User: The target is lipoprotein LpqN from Microbacterium.

Target sequence: MNIPNSCDALATVDAVSAAMGKTWVAASQEPTLESIIPGPQARSAATEATAKLQCLWWPELATEAYVALGVYRISDSAATSLLSSLRSTPEYNSVDPGIPGAVAFSYEDRGGEFLTSTVYVFVGDSWFAGGSLGPAARIVPLVLDAAKRSIG

Starting minibinder sequence: MLSLEEYERLHEREKQPLLDQLAEAEGAGDEERAKRVREKLGHARARFAMIRIIHRAHEQARRSQ

Predicted complex (target, then binder):
């Protein structure tokens, strides 16, 4: 299982633009880990990953919007522990990944004037995570497509 | 788009009730509720951290003109 070596291999700007609407571009800046993985327990697993890539996109015109994706290679024990925690947290909804052997979750937080979303896809030894401003439904296909590319 | 100072004020307003809720849950030993509040705090921090990065990038582009 190979971690992509570039953000374009994880998601193209065309794919991000299609999912989010309007014209998006790859950012030269790194996302914060919180923007991909807001929960502290999940972030601990990400900090222990043996390989990772983290990517950020935002609209071409300066607005209050972003999509951040990360992919993390984690141990079997870390994955098992994290999956157990997610399954026991009611706010994380199961998502049909459409990928044999994969497990996926989404989480939306409606705070203040903003909705943020988180999507996780676990497949093999890899964990794909996405965060954005907006509903999870918009980034679910991006994170699933990233996972599909890594296995095929 | 709001100024960074206005976003900082909004962020503090969003955080304070969540910090209060976390303190209440921890004081009651309600670990399941505390876990859920920590997730919400994570989302609030994610929003502000990214807005701050967006504002810095916008300022850099303006100064390059």
């Amino acid at each position: 299982m190979n971690i992509p070596n570039s953000c374009d291999a994880l998601a193209t700007v065309d794919a991000v633009s299609a999912a989010m609407g309007k014209t998006w571009v790859a950012a030269s800046q790194e996302p914060t880990l919180e923007s991909i993985i807001p929960g502290p327990q999940a972030r601990s697993a990400a900090t222990e990953a043996t390989a990772k890539l983290q990517c950020l996109w935002w609209p071409e015109l300066a607005t209050e919007a972003y999509v951040a994706l990360g992919v993390y290679r984690i141990s079997d024990s870390a994955a098992t522990s994290l999956l157990s925690s997610l399954r026991s947290t009611p706010e994380y909804n199961s998502v049909d990944p459409g990928i044999p052997g994969a497990v996926a979750f989404s989480y939306e937080d409606r705070g203040g004037e903003f909705l943020t979303s988180t999507v996780y896809v676990f497949v093999g030894d890899s964990w794909f995570a996405g965060g954005s401003l907006g509903p999870a439904a918009r980034i679910v296909p991006l994170v699933l497509d990233a996972a599909k590319r890594s296995i095929g | 788009m709001l100024s960074l100072e206005e976003y900082e004020r909004l962020h503090e307003r969003e955080k304070q009730p969540l910090l209060d809720q976390l303190a209440e849950a921890e004081g009651a030993g309600d670990e399941e509720r505390a876990k859920r509040v920590r997730e919400k705090l994570g989302h609030a921090r994610a929003r502000f951290a990214m807005i701050r990065i967006i504002h810095r990038a916008h300022e850099q582009a303006r100064r390059s003109q």

Model: All structures and outcomes discussed here are a structural model's predictions, plausible but untested by experiment.

User: What does A46→S do to the binder?

Model: It is predicted to weaken binding. A46, in the binder's second helix, rests against target E34, and with serine there the model cannot place the binder reliably. Serine is more polar and less favorable in a helix than alanine, and either property could be the cost. The starting design remains the running best.

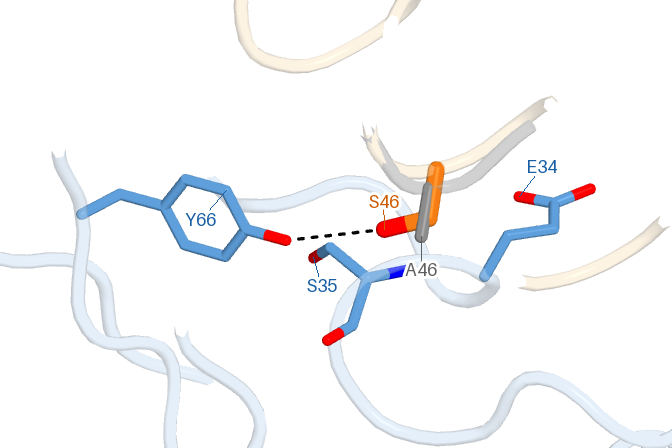
Binder mutation A46→S, with the old side chain in gray, the new one in orange, and target E34, S35 and Y66 in blue. Each close-up shows one of several predicted models, with close polar atoms joined by dashes; the text counts only contacts that most of the models share.

User: How about R36→E?

Model: This variant is inferior by the score. R36, also in the second helix, forms a salt bridge with target E91. Glutamate would put two negative charges together, which may be why the binding position becomes uncertain. Arginine stays.

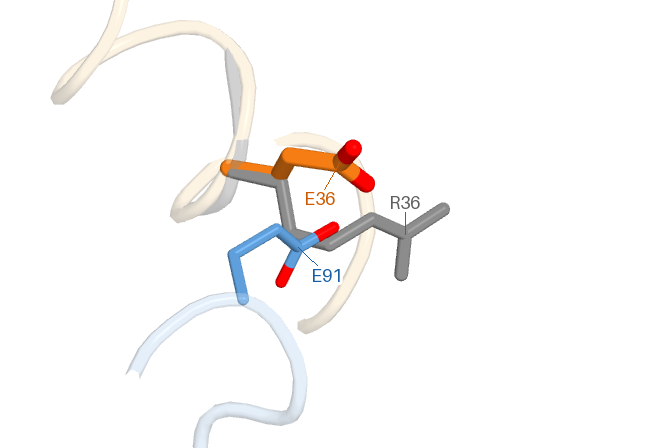
R36→E beside target E91, with the variant laid onto the earlier design's pose.

User: What happens with R47→F?

Model: Predicted binding weakens. From the second helix, R47 makes a salt bridge with target D109, hydrogen bonds to target T116, and lies against both T116 and F114. Phenylalanine could offer a nonpolar surface but neither polar interaction. That loss probably matters, though the variant has no dependable pose to inspect, and it is dropped.

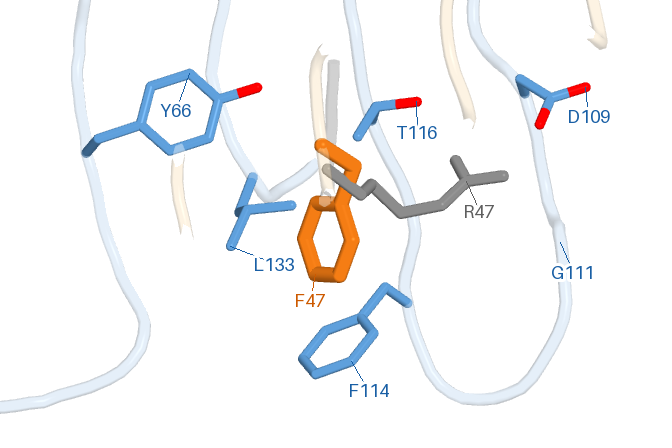
R47→F overlaid on the earlier pose, among target residues including D109, F114 and T116.

User: And E14→L + A46→P together?

Model: The pair is inferior by the score and is not kept. Binder E14, in the first helix, sits near the like charge of target D109, while binder A46 touches target E34. After the change, the model settles on no clear arrangement. Leucine should remove a repulsion, whereas proline tends to disrupt a helix, so proline is the likelier culprit, but this variant cannot separate them.

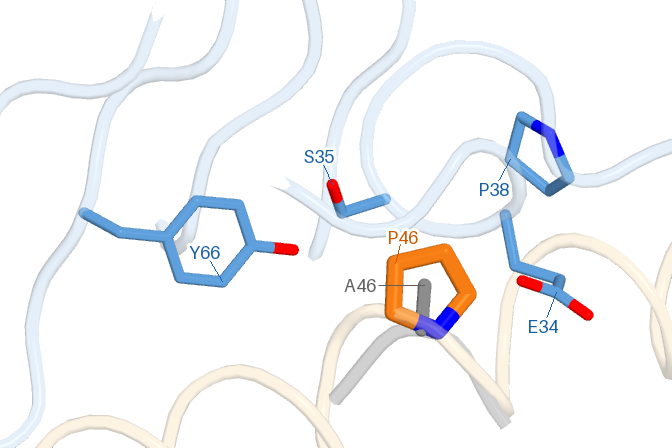
A46→P placed on the earlier pose, with target E34, S35, P38 and Y66.

User: What comes of A57→I?

Model: Binding is predicted to weaken, so alanine stays. A57 lies late in the second helix, against target W58. A branched isoleucine may be too bulky beside that ring, although the variant's placement is too uncertain to confirm a clash.

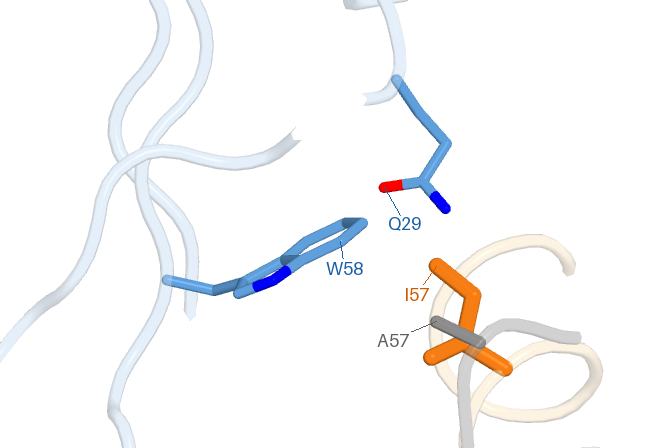
A57→I near target Q29 and W58.

User: How does K35→H + G42→H fare?

Model: By the score, it is inferior to the running best. Both positions are in the second helix, where K35 hydrogen bonds to target S85 and T89, and G42 just grazes target P38. With the two histidines, no trustworthy pose emerges. Crowding at position 42 is one possibility, but either mutation could be responsible, and neither is kept.

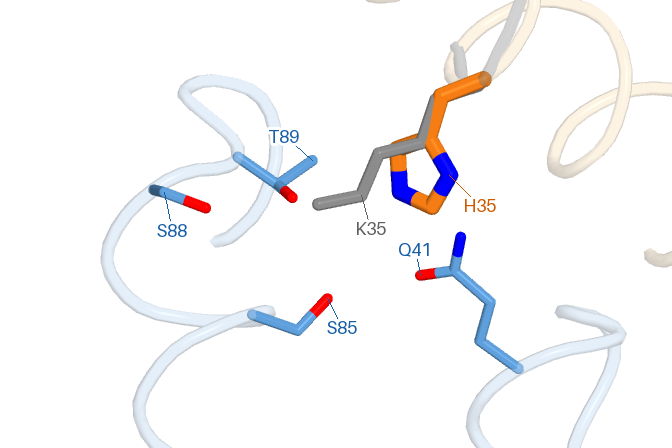
K35→H superimposed on the earlier pose, with target Q41, S85, S88 and T89.

User: What about E39→K?

Model: The charge reversal is predicted to weaken binding. E39, in the second helix, hydrogen bonds to target Y92 and nestles against that ring and target Y107. Lysine cannot accept a hydrogen bond from a tyrosine hydroxyl, which may explain why the binder no longer docks convincingly. The starting design is still the running best.

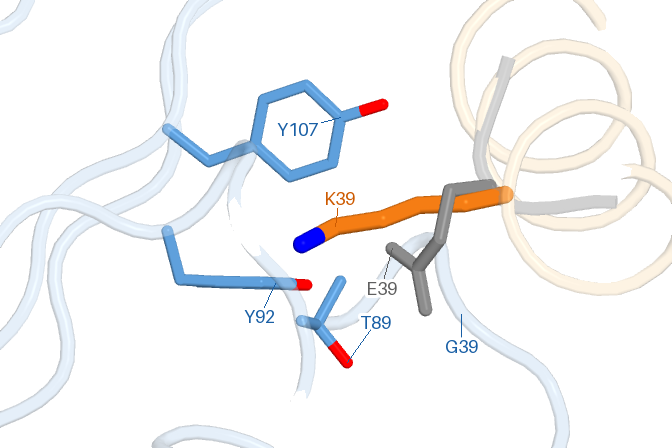
E39→K laid onto the earlier pose, with target G39, T89, Y92 and Y107.

User: What is the result of L10→M + H58→Y?

Model: This variant is superior by the score and becomes the running best. In the first helix, L10 has no steady contact with the target, whereas M10 reaches target E113 and F114. Late in the second helix, Y58 leans on target A62 just as histidine does. Some contacts disappear elsewhere, including the hydrogen bond from binder K35 to the backbone of target S85. The longer, flexible methionine plausibly extends the packing around target F114, but the gain belongs to the pair.

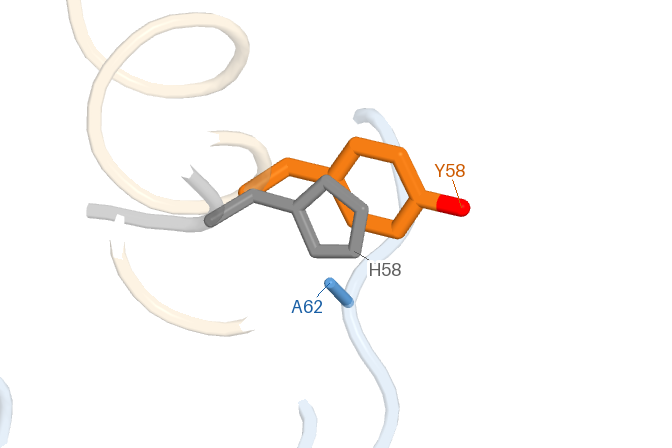
H58→Y next to target A62.

User: On that design, what does L2→R do?

Model: It is predicted to strengthen binding greatly. L2, in the binder's opening loop, makes no lasting contact, but arginine forms salt bridges with target E64 and E113. A long, positively charged side chain appears well suited to these acidic loop residues. Among other adjustments, binder M1 trades contact with target E64 for T63, and binder R47 gains contact with target L133. R2 joins the running best.

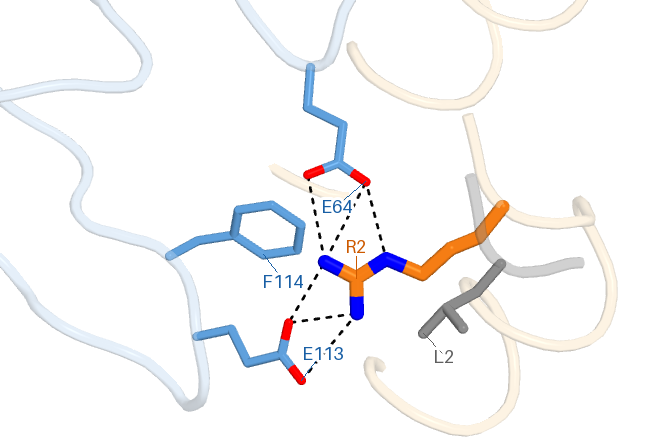
L2→R with target E64, E113 and F114.

User: And R2→Y at the same position?

Model: Tyrosine is inferior to arginine by the score. It touches target E113 and hydrogen bonds to it, but both salt bridges are gone. This suggests that positive charge contributes something a neutral hydrogen bond donor cannot replace, and R2 is retained.

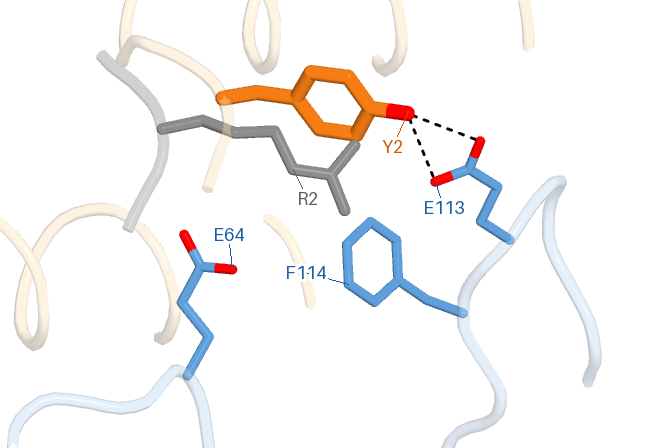
R2→Y with target E64, E113 and F114.

User: How does G42→V + A57→M turn out?

Model: Predicted binding is much weaker, and both mutations are discarded. The local contacts explain little: V42 brushes target P38 as glycine does, along with target R43, and M57 still meets target W58. Elsewhere, binder R36 loses its salt bridge to target E91, and binder E39 its hydrogen bond to target Y92. Larger side chains may keep the second helix from seating as before, which would fit the earlier variants at both positions.

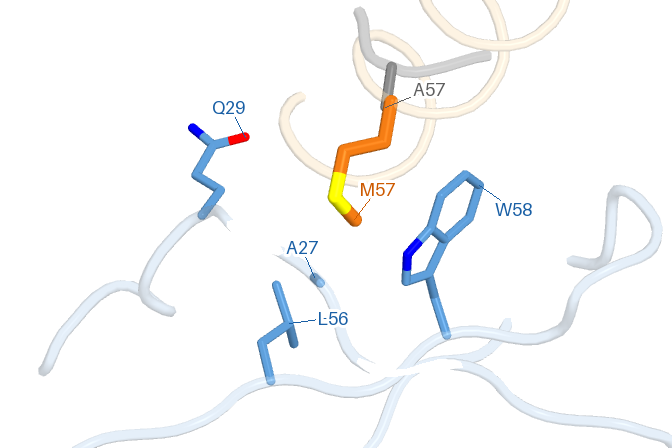
A57→M among target A27, Q29, L56 and W58.

User: What about E14→A + M50→P?

Model: That variant is far inferior by the score. In the running best, E14 touches target G111 near D109, and M50 fits among target P31, S35, L56 and Y66. The mutated binder cannot be positioned with confidence. Proline would remove much of that largely nonpolar packing and could kink the second helix, though a contribution from E14→A cannot be excluded. Neither carries forward.

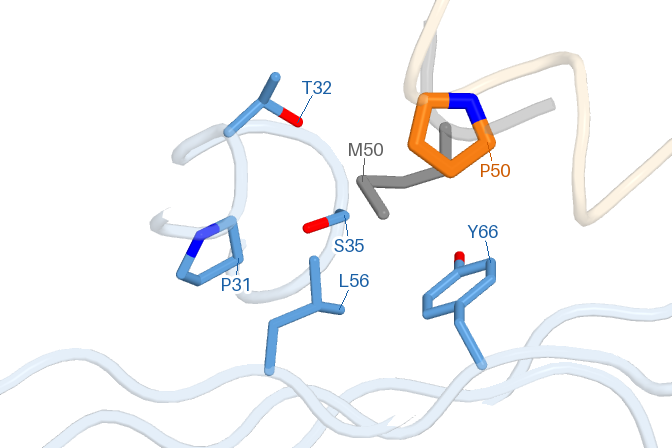
M50→P with target P31, T32, S35, L56 and Y66.

User: What does K35→L do?

Model: It is predicted to strengthen binding and enters the running best. Lysine's hydrogen bonds to target S85 and T89 give way to a glancing contact with target Q41, which hardly explains the gain. Elsewhere, binder M1 gains a backbone-to-backbone hydrogen bond with target A62, binder H43 hydrogen bonds to target Y92, and binder A46 shifts from target E34 to P38. Binder R2 loses its bridge to target E64. Leucine may allow a subtly better fit overall, and the lysine's hydrogen bonds seem dispensable, so their loss alone is unlikely to explain K35→H + G42→H.

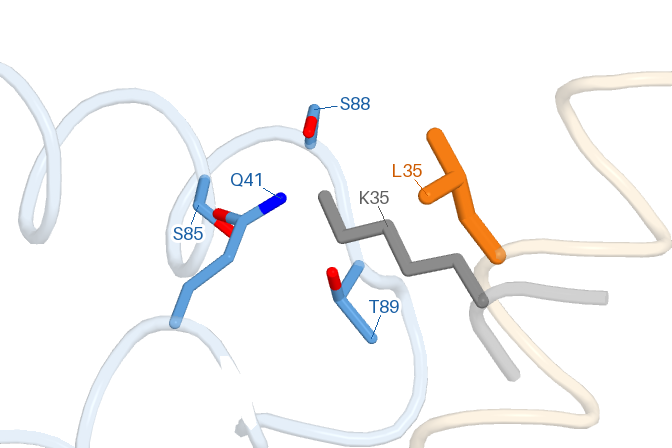
K35→L near target Q41, S85, S88 and T89.

User: How about K40→Y + R47→K?

Model: Together they are predicted to weaken binding sharply. In the running best, K40 and R47 both reach from the second helix to form salt bridges with target D109. Tyrosine removes one charge, while lysine keeps the other but lacks arginine's broad, flat hydrogen bonding group. The variant has no reliable pose, so a loosened hold on target D109 is only an inference, and the blame cannot be divided. Both original residues stay.

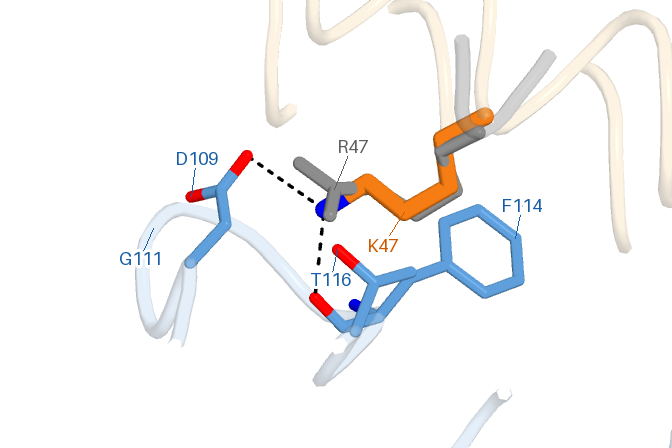
R47→K with target D109, G111, F114 and T116.

User: What happens with S3→T?

Model: The variant is about level by the score. Neither residue makes steady contact with the target from this spot in the opening loop, which fits a neutral result. Binder M1 loses contact with target T63, and binder A57 with target L61, at no evident cost. The running best keeps serine.

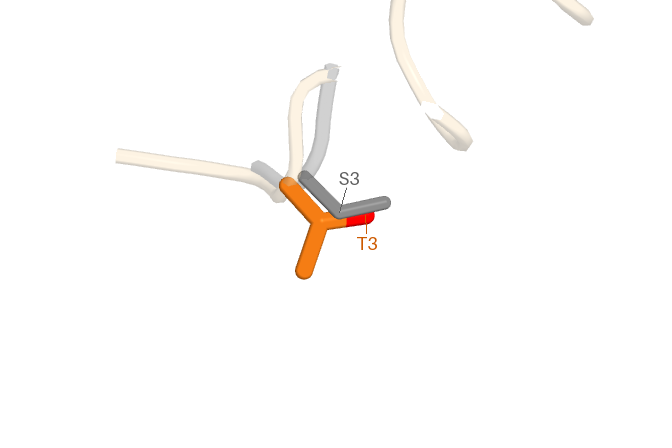
S3→T, with no target residue close enough to be drawn.

User: And K40→T + I54→S?

Model: By the score, this pair is far inferior, and it is set aside. K40's salt bridge with target D109 disappears, and threonine makes no steady contact in its place. I54, in the second helix, lies against target W58, E64 and Y66, but in the variant the binder shifts, and S54 instead hydrogen bonds to target T32 and touches target E34. Losing a charge pair and a hydrophobic anchor together probably lets the binder slip, though their separate effects are unknown.

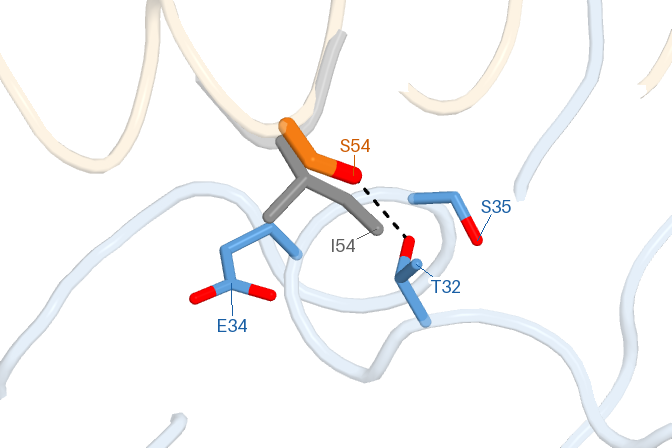
I54→S with target T32, E34 and S35, the old binder laid onto the new pose.

User: Which design is best overall?

Model: The one carrying L2→R + L10→M + K35→L + H58→Y. It is far superior to the starting design by the score, and its interface is predicted with confidence.

Final sequence: MRSLEEYERMHEREKQPLLDQLAEAEGAGDEERALRVREKLGHARARFAMIRIIHRAYEQARRSQ

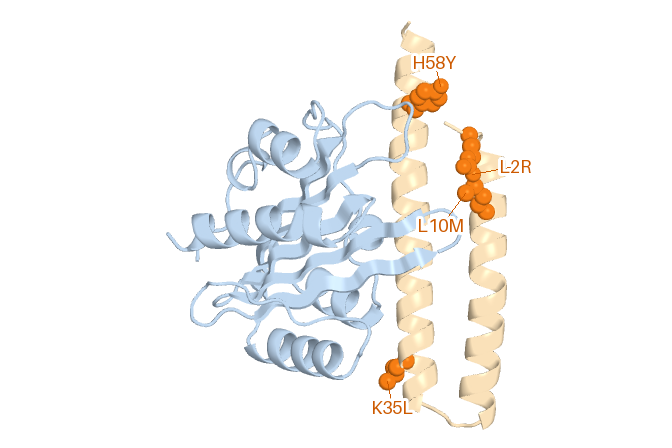
The whole final complex, with the target in pale blue, the binder in pale orange, and side chains that differ from the start as orange spheres.

User: What does this target want from a binder?

Model: The predictions favor positive side chains facing the target's acidic residues: binder R2 at target E113, R36 at target E91, and K40 and R47 at target D109. Single mutations support the three arginines, while K40 is changed only in pairs. Binder E39 and H43 add hydrogen bonds to target Y92.

They also favor a nonpolar face along the second helix, with binder M50 against target L56 and Y66, I51 against target F114, and I54 against target W58 and Y66. Binder M10 and Y58, favored as a pair, meet target F114 and the target's L61 and A62 loop respectively, and binder M1 holds that same loop through a backbone hydrogen bond. At binder position 35, leucine is preferred to lysine despite scant contact.

Small residues look safest where the helix runs close to the target: alanine at binder positions 46 and 57 and, less certainly, glycine at 42. The predictions argue against reversing the charge at 36 or 39, or exchanging arginine for an aromatic residue at 2 or 47. On the weaker evidence of paired mutations, they also disfavor proline in the second helix and a small polar residue at 54.